The target is the Gnk2-homologous domain of cysteine-rich repeat secretory protein 59 from Arabidopsis thaliana.

Target sequence: KKPNSIWSGDDPIPKSLGPFKKRLYKKMGEAIVRSSTLSSALTPYYYLDVTRFDGSYDLDSLVQCSPHLNPENCTICLEYALQEIIDCCSDKFWAMIFTPNCFVNYMITTS

Starting minibinder: MSAMARRLVKMPKNEREANKAIEALKQYLALVEEQFAELSKAGKLTEEEKEGYRRLIADLKDSIEALEELREEYRRAS

Computed backbone of the complex, before any changes:
């Protein structure tokens, strides 16, 4: 079994962003649902989006599952990967994780 | 820019961040290529799934190339 690989920026988010972990979890959860239900012929299980994170910031998100997964296993993989980022690195402006079966990346940008 | 937009969630602000992003995507590409080869050898992929892997691999390569070009821009500006 291959280990996960986690990468993040060095700069911590400002405490003024409020409940960052909860908001990130909610927003990325929406992206995960979109990726597993929007599988397309072009690039299956792919979803890239920019959404409002709060008044001063946007959230860029990208999720991707390996093409051989079924939708349920794709969702399970992405939810696991999101939890790993939350546990590891959610105090950073950006992070990415890949597992053997999926990839999750977020970035907080000024709007 | 379209290849970066399809795979880039993060716009590196400097050479160091670009290096991190490139390194991470290269590791992911290697994992995906290995997985594609293993599943193909085992006969476990439909033609649609194989096409999905080919597109994912192409997109990752394009994104890495675009990031490498961005990294060179930062090197020239410093």
């Amino acid at each position: 079994k291959k280990p996960n690989s986690i990468w993040s920026g060095d700069d911590p988010i400002p405490k003024s962003l409020g409940p960052f972990k909860k908001r990130l979890y909610k927003k990325m959860g929406e992206a995960i649902v979109r990726s597993s239900t929007l599988s397309s012929a072009l690039t299956p299980y792919y979803y890239l989006d920019v959404t409002r994170f709060d008044g001063s910031y946007d959230l860029d998100s990208l999720v991707q599952c390996s093409p051989h997964l079924n939708p349920e296993n794709c969702t399970i993989c992405l939810e696991y990967a999101l939890q790993e980022i939350i546990d590891c690195c959610s105090d950073k402006f950006w992070a990415m994780i890949f597992t053997p079966n999926c990839f999750v990346n977020y970035m907080i940008t000024t709007s | 820019m379209s290849a970066m937009a399809r795979r880039l969630v993060k716009m590196p602000k400097n050479e160091r961040e670009a290096n991190k992003a490139i390194e991470a995507l290269k590791q992911y590409l290697a994992l995906v290529e290995e997985q594609f080869a293993e599943l193909s050898k085992a006969g476990k992929l439909t033609e649609e799934e194989k096409e999905g892997y080919r597109r994912l691999i192409a997109d990752l390569k394009d994104s890495i190339e675009a990031l490498e070009e961005l990294r060179e821009e930062y090197r020239r500006a410093s």

All structures and binding effects described here are computed predictions; nothing has been measured.

## Variant 1: A24→V + E34→R

Both positions lie in binder helix 2, where A24 rests against target W7 and M96, and E34 forms a salt bridge with target K2. Predicted affinity is much lower than for the starting design, which remains the current lead. No reliable bound structure emerges. Valine may crowd a tight site and arginine may repel K2, but the two effects cannot be separated.

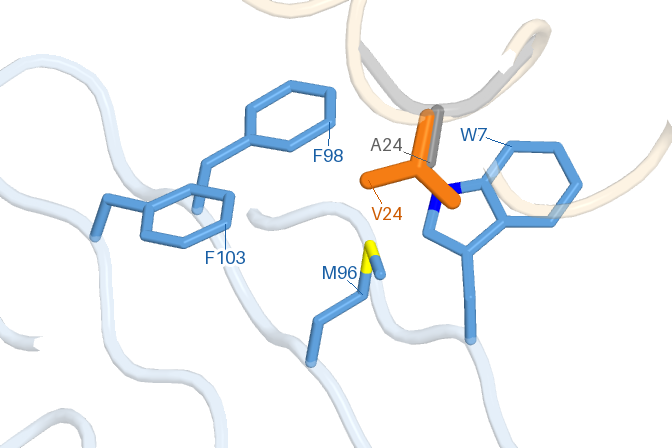
A24→V overlaid on the earlier pose, with the old side chain gray, the new one orange, and target W7, M96, F98 and F103 blue. Only one of the repeated predictions is pictured each time, with dashes for its possible hydrogen bonds; some don't hold up in repeat predictions, and the text doesn't count them.

## Variant 2: A24→I + Q35→L

The alanine beside target W7 and M96 changes together with Q35, which hydrogen-bonds to target S66, N101 and the P100 backbone. The pair is predicted to be very damaging, and the binder's placement becomes uncertain. Leucine cannot make those hydrogen bonds, and isoleucine may be too bulky.

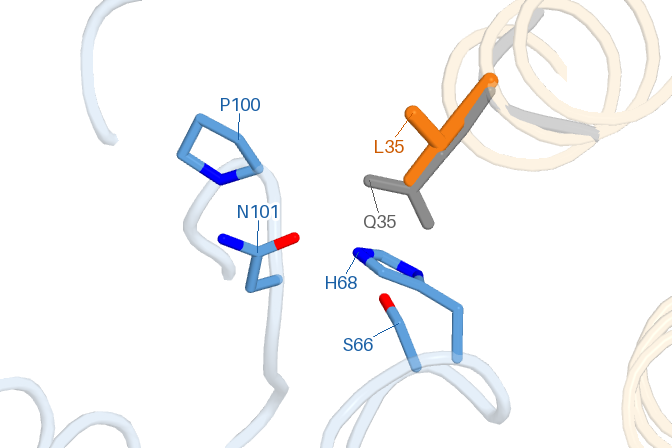
Q35→L overlaid on the earlier pose, near target S66, H68, P100 and N101.

## Variant 3: L8→V + Y28→I

L8 in helix 1 grazes target L62, while Y28 in helix 2 lies against target F98 and F103. Predicted affinity is far lower, with no dependable binding mode. Removing a ring from this aromatic patch is a plausible cause, though the shorter side chain at position 8 may contribute.

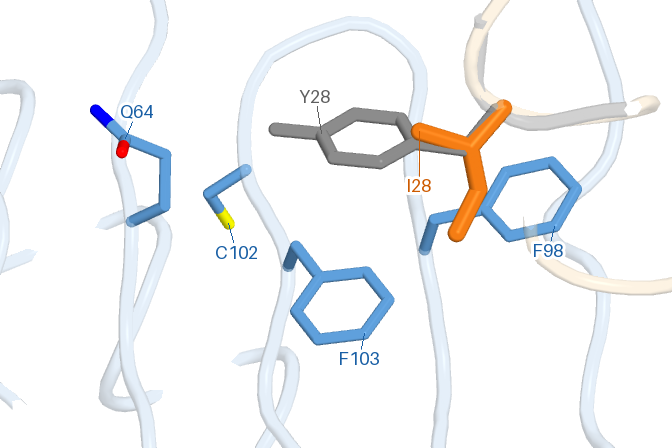
Y28→I overlaid on the earlier pose, near target Q64, F98 and F103.

## Variant 4: R7→H + K10→R

In helix 1, R7 touches target Y46 and hydrogen-bonds to target Q64, and K10 leans on target M107. The pair is predicted to be strongly advantageous, and this variant becomes the current lead.

H7 keeps the arginine's contacts and also packs against target Q64 and F103. R10 retains M107, reaches target T109 and forms a salt bridge with target D60. Nearby, binder R6 meets target Y46, while binder V9 gains contact with target M107 and a backbone hydrogen bond to target N105. A compact polar ring and a longer cation probably seat the helix better on the target's strands, although neither edit is isolated.

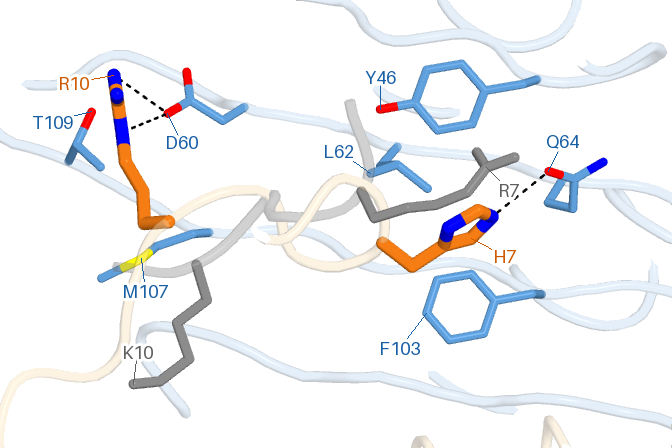
R7→H + K10→R among target Y46, D60, Q64, F103, M107 and T109.

## Variant 5: K20→Q + E23→Y

K20 in helix 2 pairs with target D10, hydrogen-bonds to the target's S8 backbone and touches its W94. Binder E23 rests on target W7. The edits are predicted to be tolerated, with about the same result as the current lead, and are not kept. Q20 only brushes S8 and W94, Y23 still contacts W7, and binder Q35 loses its packing with target H68. Either the lysine's bonds add little, or the tyrosine offsets their loss.

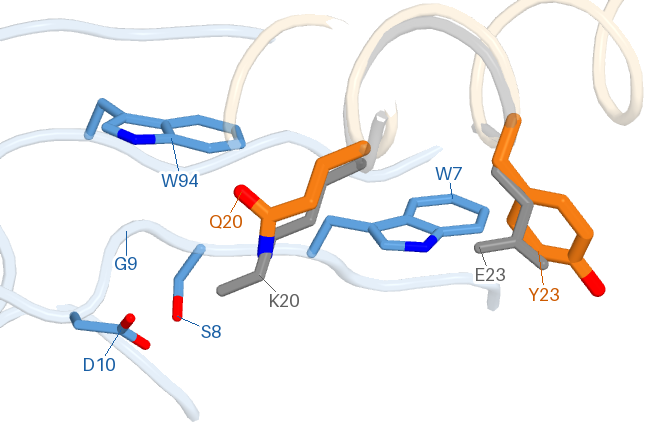
K20→Q + E23→Y beside target W7, S8, D10 and W94.

## Variant 6: K20→D + Y53→T

K20, the partner of target S8, D10 and W94, changes alongside Y53 in helix 3, which lies on target P67 and hydrogen-bonds to target H68. Predicted affinity is much lower, and the complex cannot be modelled with confidence. Aspartate may repel D10, and threonine is probably too short to replace the tyrosine.

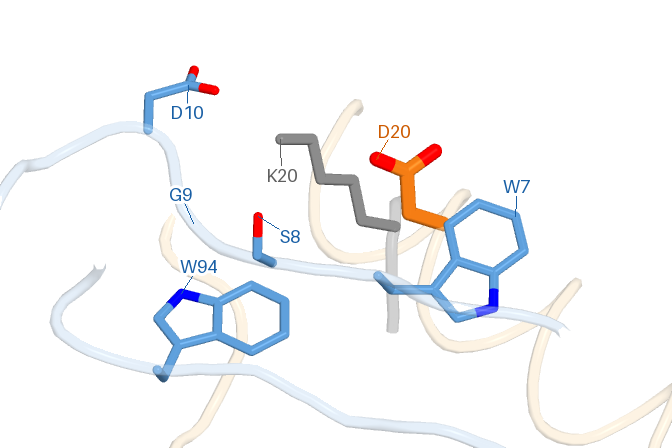
K20→D near target W7, S8, D10 and W94.

## Variant 7: Y53→L + L56→V

These helix 3 neighbours share target P67, with Y53 also bonding to target H68 and L56 touching target Q64. The combination is predicted to be highly damaging and yields no trustworthy pose. Shrinking both side chains may loosen the fit around the proline, and leucine offers H68 no hydrogen bond.

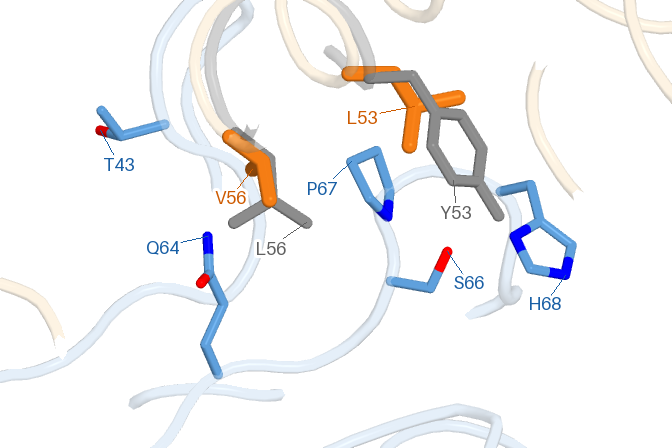
Y53→L + L56→V beside target Q64, S66, P67 and H68.

## Variant 8: Y28→F

This edit removes only the hydroxyl from the ring facing target F98 and F103. Predicted affinity is far lower. F28 keeps both aromatic partners, while binder L31 trades target P100 for target K2. These contacts hardly explain so large a loss, but the result suggests that the hydroxyl matters.

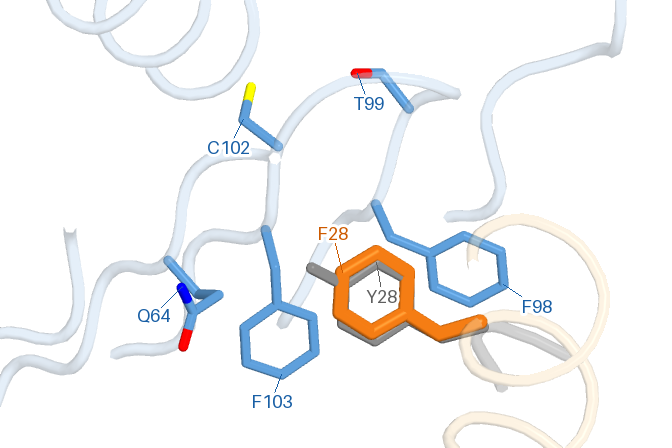
Y28→F among target Q64, F98, T99, C102 and F103.

## Variant 9: H7→L

Binder H7 sits against target Y46, Q64 and F103, with a hydrogen bond to Q64. Leucine is predicted to be severely damaging. It retains only Y46, and although binder V9 gains target Y106, helix 3 loses links from L56 to target P67 and from D59 to target T43. The site seems to favor a ring that can also hydrogen-bond over a purely hydrophobic side chain.

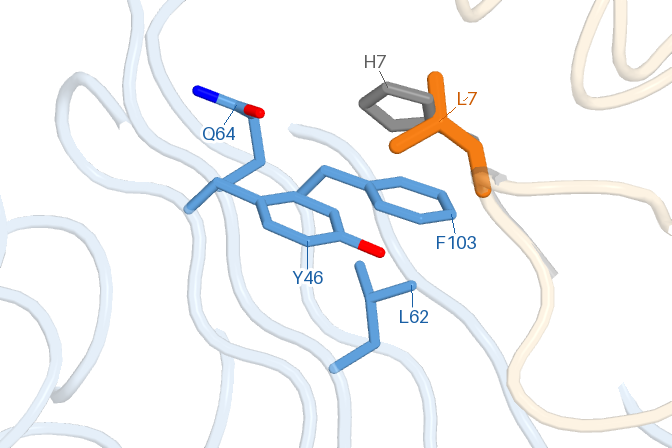
H7→L near target Y46, L62, Q64 and F103.

## Variant 10: E49→Q

E49 in helix 3 touches target H68, and glutamine removes its charge at nearly the same size. Predicted affinity is higher, so the edit joins R7→H + K10→R in the current lead.

Q49 only skims target P67 and H68. Contacts also change in helix 1: M4 gains target L62, H7 gains target L48 and D60, and R6 and H7 both leave target Y46. The benefit may come from this reseating, since the local contacts offer no clear explanation.

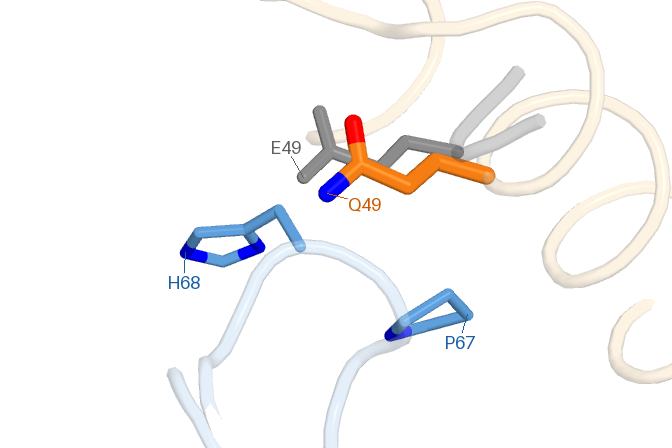
E49→Q beside target P67 and H68.

## Variant 11: M11→F

M11 in helix 1 nestles among target W94, M96 and M107, with a backbone hydrogen bond to W94. With phenylalanine, predicted affinity is lower. F11 keeps those neighbours and adds target N105, but the hydrogen bond disappears, as does binder H7's contact with target S61. A flexible methionine may fit here better than a rigid ring.

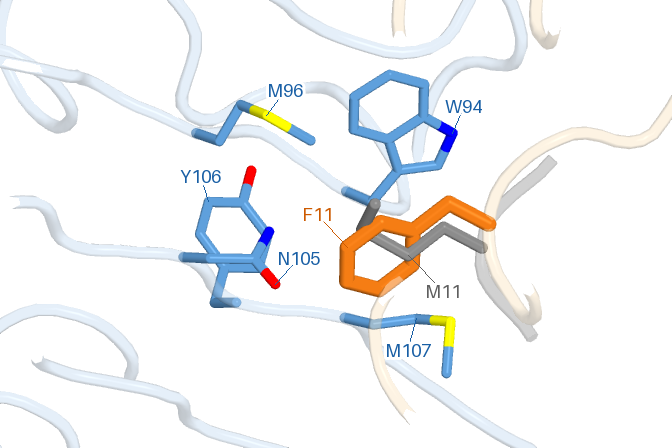
M11→F among target W94, M96, N105 and M107.

## Variant 12: G52→A + R55→M

In helix 3, G52 lightly contacts target Y45 and P67, and R55 lies against Y45 with a backbone hydrogen bond to it. Together the edits are predicted to be very damaging. A52 packs more fully against both target residues, and M55 preserves the arginine's contacts. However, binder H7, L8 and Q27 lose target S61, L62 and W7, respectively. The added methyl may nudge the other helices away, though the lost charge could also matter.

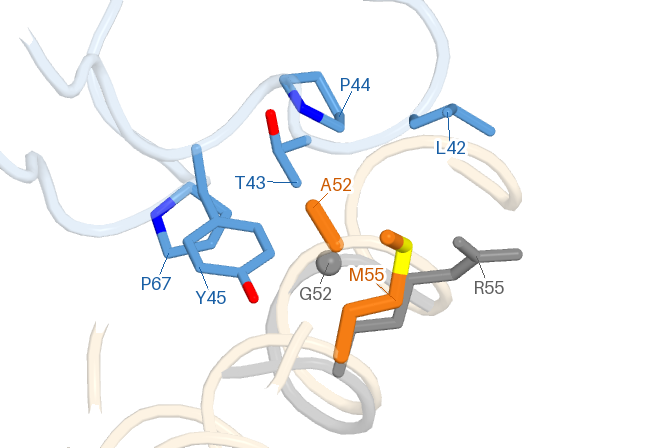
G52→A + R55→M near target L42, P44, Y45 and P67.

## Variant 13: N19→Q + A24→G

N19 in helix 2 has no consistent target partner, while A24 touches target W7. Predicted affinity is much lower. Q19 stays unengaged, and G24 merely grazes target W7, M96 and F98. New polar contacts appear, including a salt bridge from binder K13 to target D11, but M4 and H7 lose the packing gained in variant 10. Glycine may leave a gap or destabilize the helix, although it is not tested alone.

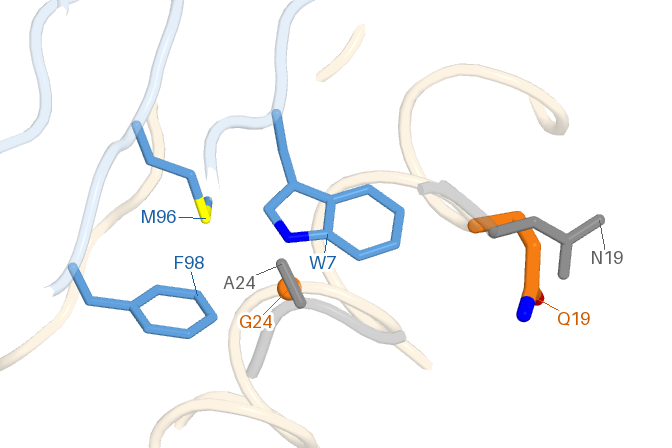
N19→Q + A24→G with target W7, M96 and F98.

## Variant 14: L56→Y

Binder L56 fits against target Y45 and Q64 and makes a backbone hydrogen bond to Y45. Tyrosine is predicted to be strongly damaging, leaving no well-defined complex. Its larger ring probably cannot fit the space that leucine fills.

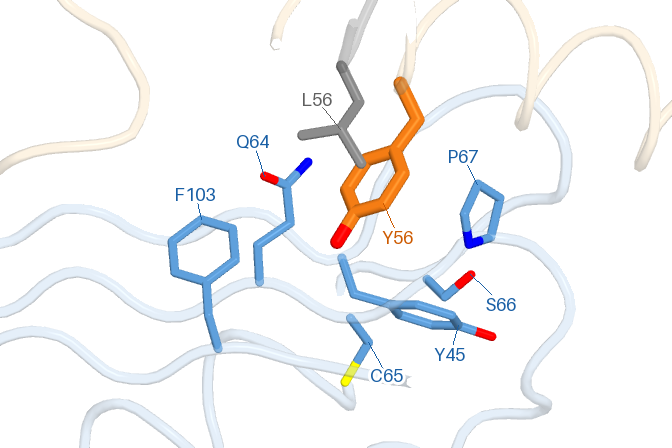
L56→Y among target Y45, Q64, P67 and F103.

## Variant 15: E34→W + D59→E

E34 in helix 2 pairs with target K2, and D59 in helix 3 hydrogen-bonds to target Y45. Predicted affinity is far lower. Neither replacement holds a steady contact, and the binder shifts, with H7 exchanging target L48 and D60 for a hydrogen bond to target Q64. Losing either original polar contact could be responsible.

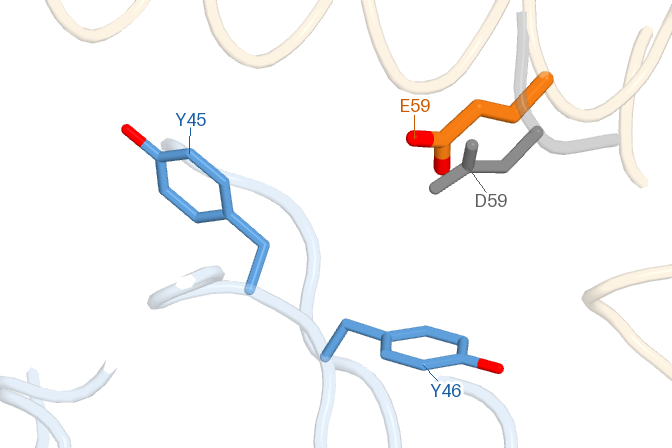
D59→E beside target Y45 and Y46.

## Variant 16: G52→A

The glycine that brushes target Y45 and P67 now changes alone. The edit is predicted to be highly damaging. A52 presses against target P44 and P67, while binder R6 and H7 return to target Y46 and the packing gained in variant 10 is lost. The methyl alone is thus enough for a large predicted loss, perhaps because it acts as a wedge between the target's loops.

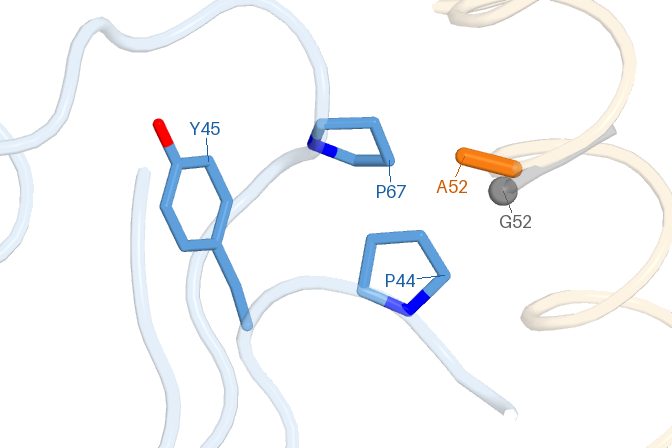
G52→A near target P44, Y45 and P67.

## What the predictions favor

The best design is variant 10, carrying R7→H + K10→R + E49→Q, with much higher predicted affinity than the start and a confidently modelled interface.

Final sequence: MSAMARHLVRMPKNEREANKAIEALKQYLALVEEQFAELSKAGKLTEEQKEGYRRLIADLKDSIEALEELREEYRRAS

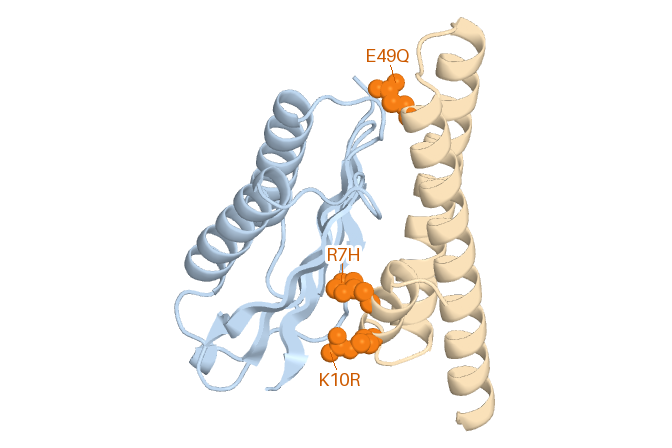
The final complex, with the target pale blue, the binder pale orange and the side chains that differ from the start as orange spheres.

In binder helix 1, the predictions favor histidine at 7 against the target's strands and flexible methionine at 11 beside target W94. Arginine at 10 reaches target D60, though its benefit is seen only together with H7.

In helix 2, they favor tyrosine at 28, which lies on target F98 and F103 and, in the final model, hydrogen-bonds to target Q64. Paired edits suggest keeping a small alanine at 24, an acid at 34 for target K2 and a hydrogen-bonding glutamine at 35. Positions 20 and 23 appear to allow some variation.

In helix 3, they favor neutral glutamine at 49, glycine at 52 and a medium-sized leucine at 56, with less direct support for Y53 and D59 as hydrogen-bond partners of the target's loops.

The predictions argue against adding bulk at binder positions 11, 52 and 56, or removing the polar groups at 7 and 28, even when the new side chain still packs against the target.